# Designing a minibinder against H/ACA ribonucleoprotein complex subunit 2

The target is H/ACA ribonucleoprotein complex subunit 2 from Pentapetalae, a group of flowering plants. Its binding site is mostly helical, with contributions from loops, and mixes nonpolar and charged side chains.

Target sequence: MGSDGEADKTAQKEREKKLLALAPIAKPLAGKKLCKRTFKLVRRAAEHKCLKRGVKEVVKSIRRGNKGLCVIAGNISPIDVITHLPILCEEADIPYIYVPAKEDLANAGATKRPTCCVLVQTKPTKGELAQEEQEKLKADYEQVVSDVSELAASMF

Starting 89-residue minibinder: SGGGEESEAERRRRARDKLIRLWYLASNHSRIFIAKFEMGMEIDVDILRDNIRTLRRIREEARKIPNIPIDMREYRRLYRMLRRILAAQ

Predicted structure:
Amino acid sequence: MGSDGEADKTAQKEREKKLLALAPIAKPLAGKKLCKRTFKLVRRAAEHKCLKRGVKEVVKSIRRGNKGLCVIAGNISPIDVITHLPILCEEADIPYIYVPAKEDLANAGATKRPTCCVLVQTKPTKGELAQEEQEKLKADYEQVVSDVSELAASMF
Amino acid sequence: SGGGEESEAERRRRARDKLIRLWYLASNHSRIFIAKFEMGMEIDVDILRDNIRTLRRIREEARKIPNIPIDMREYRRLYRMLRRILAAQ
């Protein structure tokens, strides 16, 4: 019967909905202004090859002791990943912020695929930035990190 | 390094706030694992082990901070349940 496939899909949807209801509210969640500044920073980092994309690369970089700003899409499954990343960031003293849509994060990171998270760094993996571009990236980075820290203090 | 030298009181406050955030995150993550297990969903054992390790670390650090608002009854309940889930894997 075709109803077995529909019943399974409905049951999975119900389980996912229950799990999402238990998920912590995304904290801190960027408002409109901070989102725009964050995406501008992500775009600049991507242009200068100072951006790690995806859970695997972000986790690997954090575990290696690399620092940065972790930006997480709040509307992405699976929920395990979303709730685990902030824990890793806190343990590594890495600032983190949620943004509402993975499509906007992907656009800022210069990729067509939905991206669940990125790590913004101020030094490229390979090569060097011109000093002027390094200073601009670092200034943008420090402003966003400051805003994230203030938001986190107000939400926790 | 931005700004002046951080006092010992400020350092202790920062460490305390971090631990409170970490407890909020890890306890919620634990409840998600418990719900997944009860619903028969697949469990990522490596992440489960990480969560248990984090809970243990939180308890160890909480002992060093007087009057920290961490619910030790809830900690013990979550820790016990996660250990049982791990044993069932």

All structures and binding changes here are computed predictions, not experimental observations. Each mutation is made in the binder, on the best design so far (the current lead), and judged against it.

## The middle of binder helix 1

Y24P replaces a tyrosine lying against target Pro24, Lys27 and Phe156. With this mutation, the complex is predicted to hold about as before, and the current lead stays. Proline finds no steady partner, which suggests that the ring's contacts are dispensable.

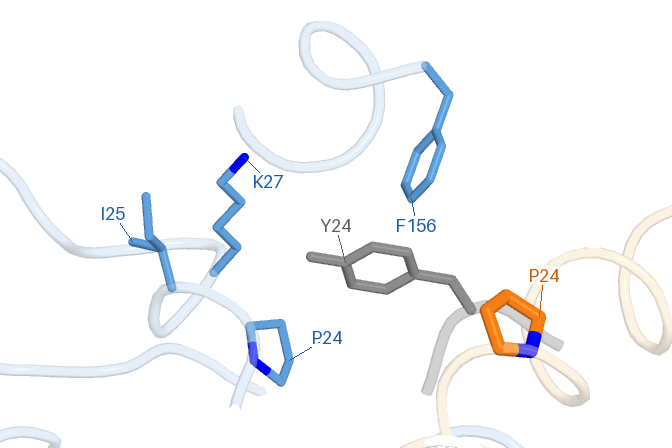
Y24P near target Pro24, Ile25, Lys27 and Phe156, with the old side chain gray, the new one orange and target residues blue. Dashes in these pictures mark polar contacts in a single prediction; the discussion ignores those that don't recur across predictions.

N28S shortens an asparagine that touches target Pro24. The mutant's predicted affinity increases, and it becomes the current lead. Serine keeps that contact, while binder Leu25 reaches target Pro24 and binder Ile32 reaches target Leu22. Binder Tyr24 trades target Lys27 and Phe156 for a hydrogen bond to the target's Ile25 backbone. A smaller residue may let the helix settle against this loop.

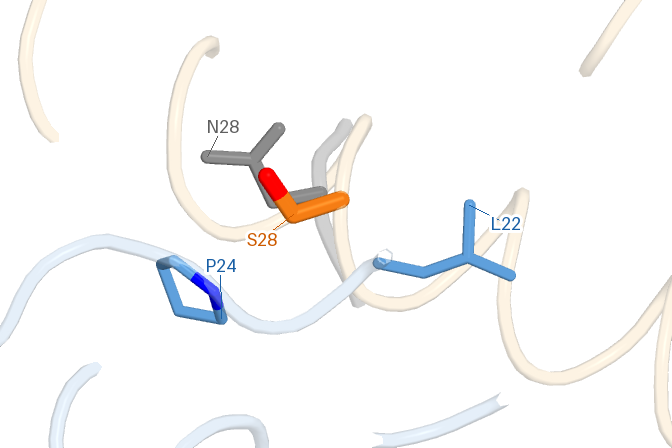
N28S beside target Leu22 and Pro24.

L25I moves the branch point of a leucine resting on target Pro24, Pro86 and Ile87. It is a predicted loss for binding and is dropped. Isoleucine keeps target Pro86 and Ile87, but both it and binder Ser28 lose target Pro24. Branching near the backbone may fit these surroundings less well.

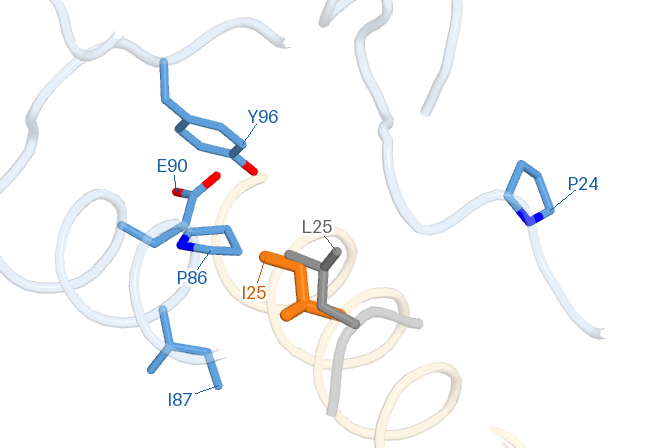
L25I with target Pro24, Pro86 and Ile87.

H29L replaces a histidine that hydrogen-bonds to target Thr83 and also touches target His84 and Ile87. Modelled affinity is higher, making this mutant the current lead. Leucine gives up the hydrogen bond but retains those neighbours and adds target Asp80, while binder Ile47 gains target Val81. A flexible aliphatic chain probably fits here better than a rigid ring.

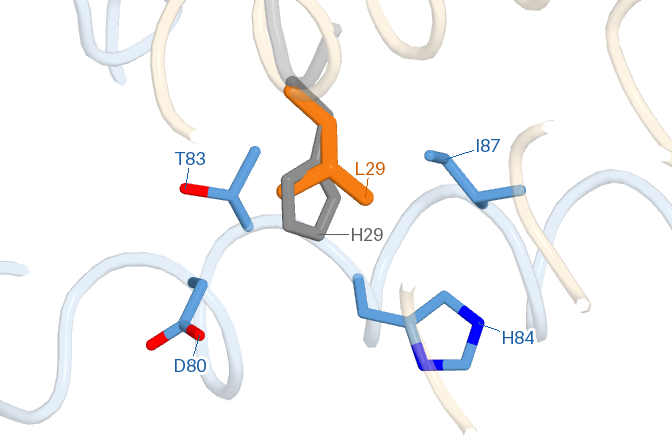
H29L among target Asp80, Thr83, His84 and Ile87.

## Polar contacts on binder helix 2

D50N neutralizes an aspartate that pairs with target Arg63 and touches target His84. The modelled complex stays about as stable, so the current lead is unchanged. Asparagine keeps the histidine contact without the salt bridge, implying that the charge pair adds little.

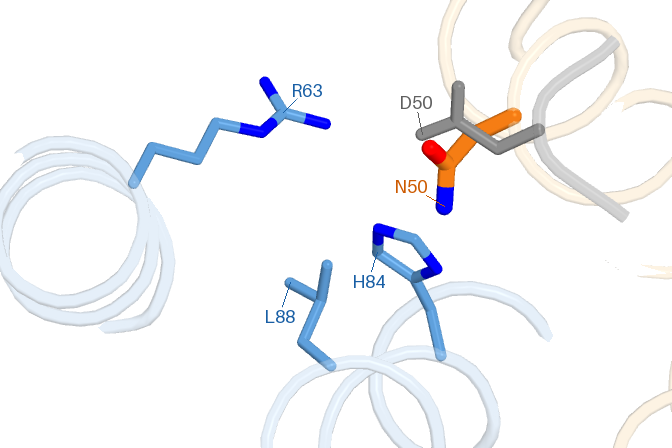
D50N near target Arg63 and His84.

T54K puts lysine in place of a threonine hydrogen-bonded to target Glu91. The mutant's computed affinity decreases, and threonine stays. Lysine touches target Ile87 and forms a salt bridge with target Glu91, but binder Arg57 loses its own bridge there and binder Asp50 leaves target His84. The long chain may unsettle its neighbours.

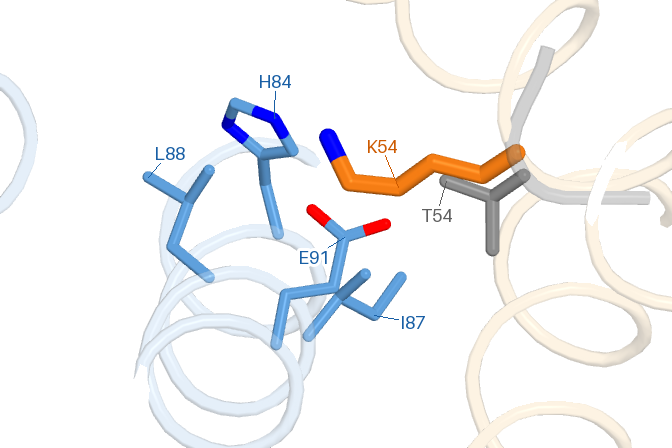
T54K with target His84, Ile87 and Glu91.

## Around target Leu22 and the adjoining loop

R31M removes the charge of an arginine that only grazes target Leu22. The mutation is predicted to be binding-neutral and is not kept. Methionine makes equally scant contact, so this position appears peripheral.

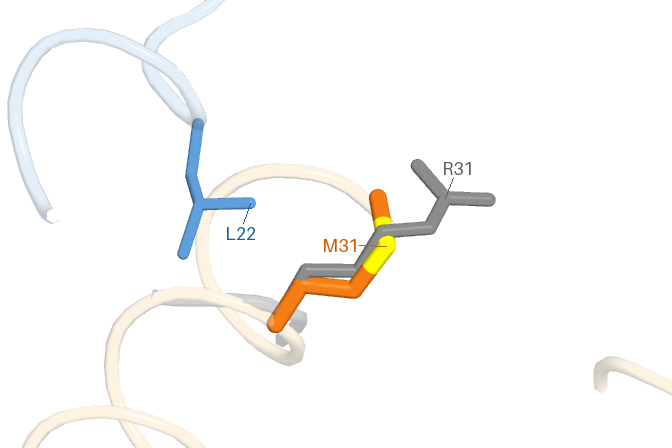
R31M beside target Leu22.

Y24M replaces the tyrosine, which in the current lead touches target Pro24 and Phe156 and hydrogen-bonds to the target's Ile25 backbone. Expected affinity is similar, and tyrosine remains. Methionine has no lasting contact, though binder Ser28 gains a hydrogen bond to the target's Leu22 backbone. As with proline, the ring seems optional.

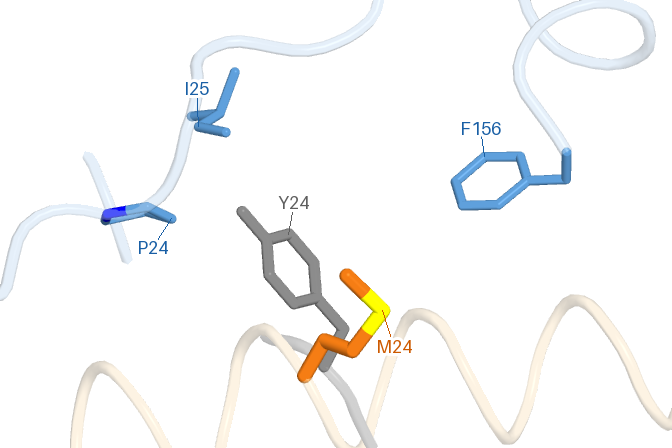
Y24M near target Pro24, Ile25 and Phe156.

## Along the target helix around His84 and Ile87

I47T puts a smaller, polar residue where isoleucine meets target Val81 and His84. The complex is predicted to hold as before, and the current lead stands. Threonine keeps only the histidine contact, while binder Ile32 gains target Asp80. Its similar branched shape may preserve enough packing.

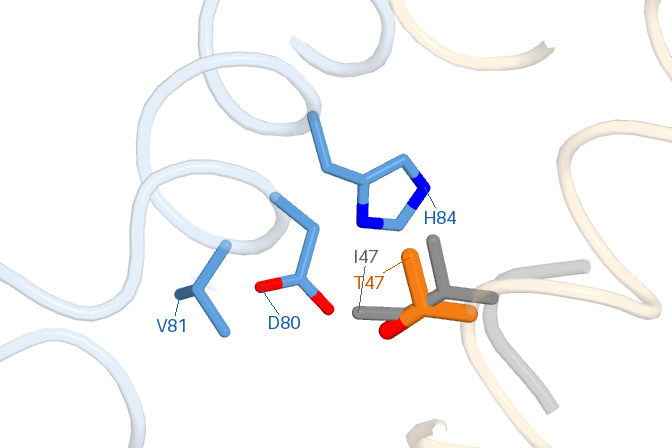
I47T with target Asp80, Val81 and His84.

L25I returns, now with leucine at binder position 29, again replacing the residue against target Pro24, Pro86 and Ile87. The mutant's predicted affinity is maintained, but it is not adopted. Isoleucine again loses target Pro24, yet binder Ser28 keeps that contact and binder Thr54 gains target Ile87. The cost of this swap apparently depends on its neighbours.

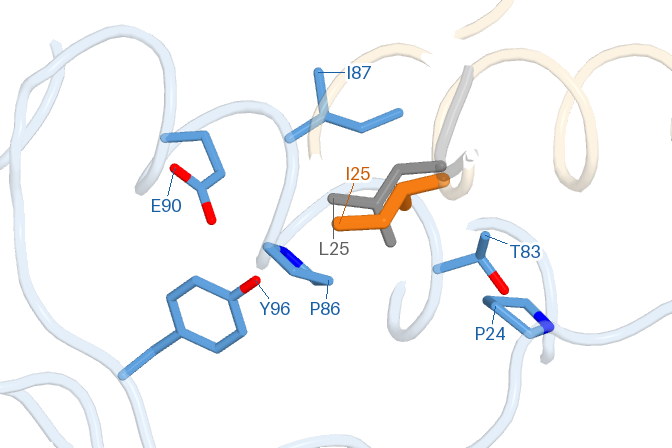
L25I among target Pro24, Thr83, Pro86 and Ile87.

L22F enlarges a leucine that sits against target Ile87 and Glu90. It is a large predicted loss for binding and is discarded. Phenylalanine keeps those partners and adds target Glu91, so the contacts do not explain the result. The ring may be too bulky to sit comfortably.

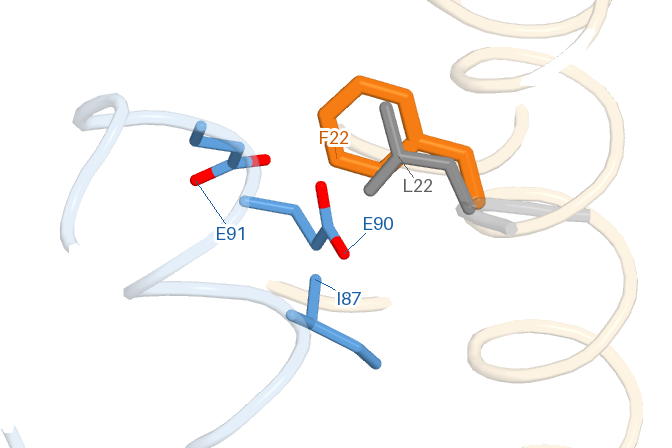
L22F against target Ile87, Glu90 and Glu91.

## The interface centre and its flanks

R31V puts a short, branched residue in place of the arginine skimming target Leu22. Computed affinity is similar, and the current lead is retained. Valine makes fuller contact with that leucine, but nonpolar packing at this edge seems worth little.

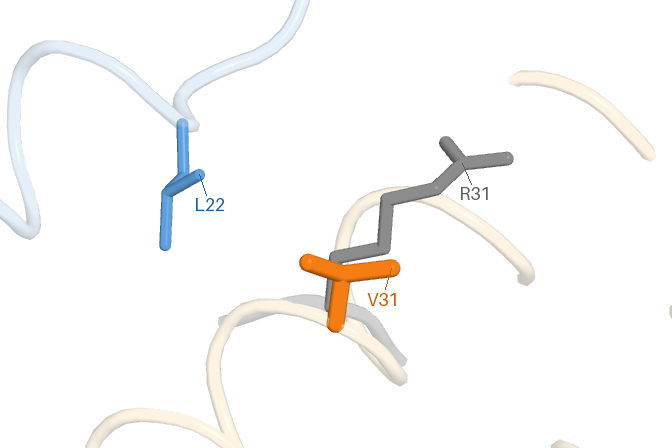
R31V beside target Leu22.

L29R introduces a charge where leucine touches target Asp80, Thr83, His84 and Ile87. The modelled complex stays about as strong, and leucine is kept. Arginine lies along target Thr83 and Ile87 and hydrogen-bonds to target His84. Its aliphatic stem may stand in for leucine, suggesting that fit matters more here than strict hydrophobicity.

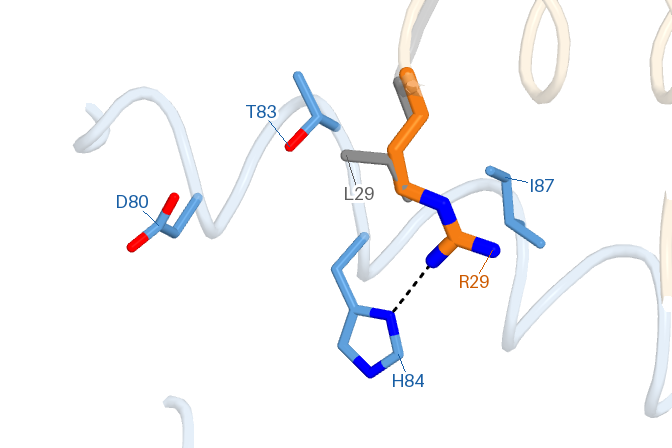
L29R among target Asp80, Thr83, His84 and Ile87.

I47A trims the isoleucine contacting target Val81 and His84 to a methyl group. The mutant's expected affinity decreases, so it is set aside. Alanine scarcely reaches the histidine. Since threonine keeps that contact and is tolerated, this position probably needs enough bulk to cover target His84.

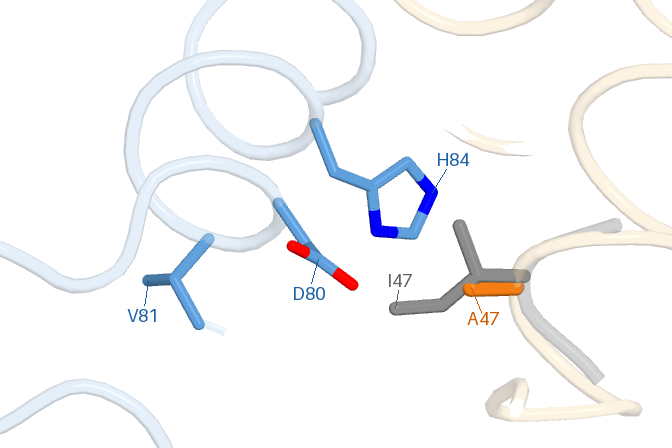
I47A near target Val81 and His84.

## The ends of the interface

M39L exchanges a methionine lying on target Arg15 and Leu19 for a branched residue. It is binding-neutral in the predictions and is not carried forward. Leucine keeps only target Arg15, while binder Lys36 gains packing against target Asp80. The lost contact appears minor or compensated.

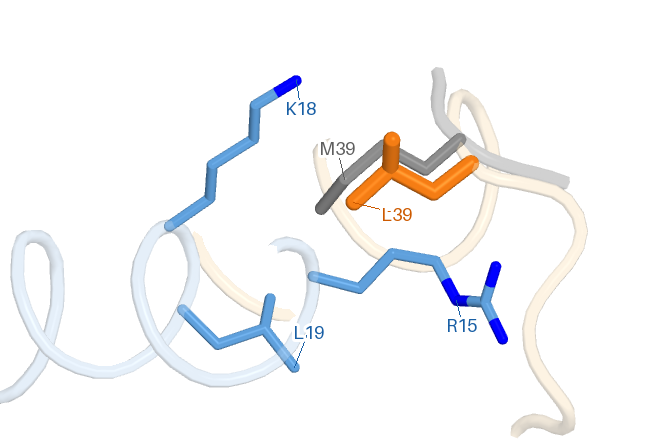
M39L with target Arg15, Lys18 and Leu19.

K18H replaces a lysine that forms a salt bridge with target Asp93 and a hydrogen bond to the target's Glu90 backbone. Predicted affinity is lower than the current lead's, so lysine stays. Histidine touches and hydrogen-bonds to target Glu90, but the bridge disappears and binder Leu22 loses that glutamate. Being shorter and mostly neutral, histidine probably cannot replace lysine's reach and charge.

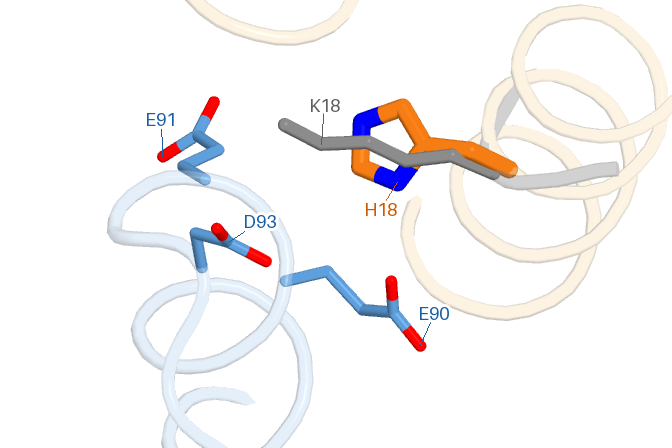
K18H near target Glu90, Glu91 and Asp93.

## Facing target Glu91 and Ile87

R57F removes an arginine paired with target Glu91. The complex is expected to hold about as well, leaving the current lead in place. Phenylalanine makes no consistent contact, so the salt bridge seems expendable, perhaps because water competes for these charges.

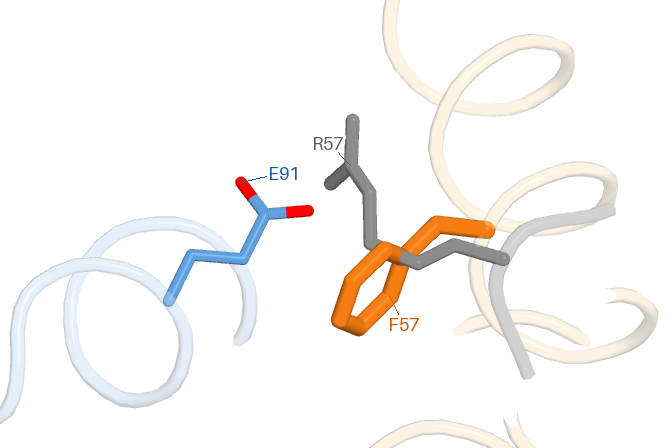
R57F beside target Glu91.

A26F adds a ring to an alanine that just brushes target Ile87. The mutant's predicted affinity falls sharply, and it is rejected. Phenylalanine contacts that isoleucine, but binder Leu29 loses target Asp80, Thr83 and Ile87. The ring likely wedges the surfaces apart.

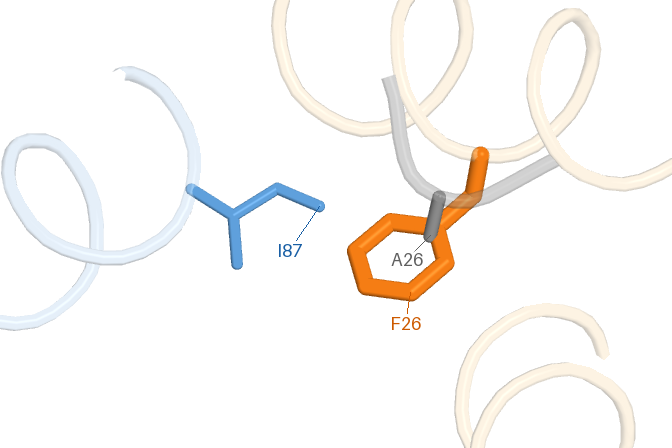
A26F against target Ile87.

## The whole interface

The best design carries N28S and H29L, and is predicted to bind far better than the starting minibinder.

Final sequence: SGGGEESEAERRRRARDKLIRLWYLASSLSRIFIAKFEMGMEIDVDILRDNIRTLRRIREEARKIPNIPIDMREYRRLYRMLRRILAAQ

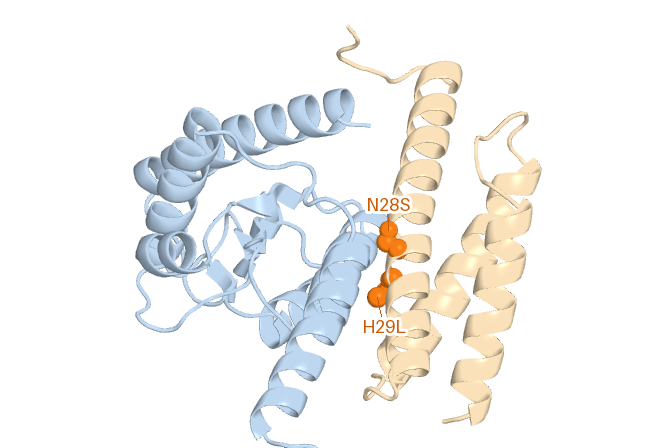
The final complex, with the target pale blue, the binder pale orange and the side chains changed by N28S and H29L as orange spheres.

The predictions favor a close fit between binder helix 1 and the target surface formed by Pro24, Thr83, His84, Pro86 and Ile87. On the binder, that means leucine at 22 and 25, small residues at 26 and 28 (alanine and serine), and leucine at 29, where arginine does about as well. Around this core, they favor lysine at 18 to reach target Asp93, isoleucine or threonine at 47 to cover target His84, and threonine over lysine at 54.

Binder positions 24, 31, 39, 50 and 57 tolerate the individual mutations tried, even where a salt bridge is lost. The predictions argue against histidine at 18, alanine at 47 and, depending on its neighbours, isoleucine at 25. Above all, they favor keeping bulky rings such as phenylalanine out of positions 22 and 26, where the binder meets target Ile87.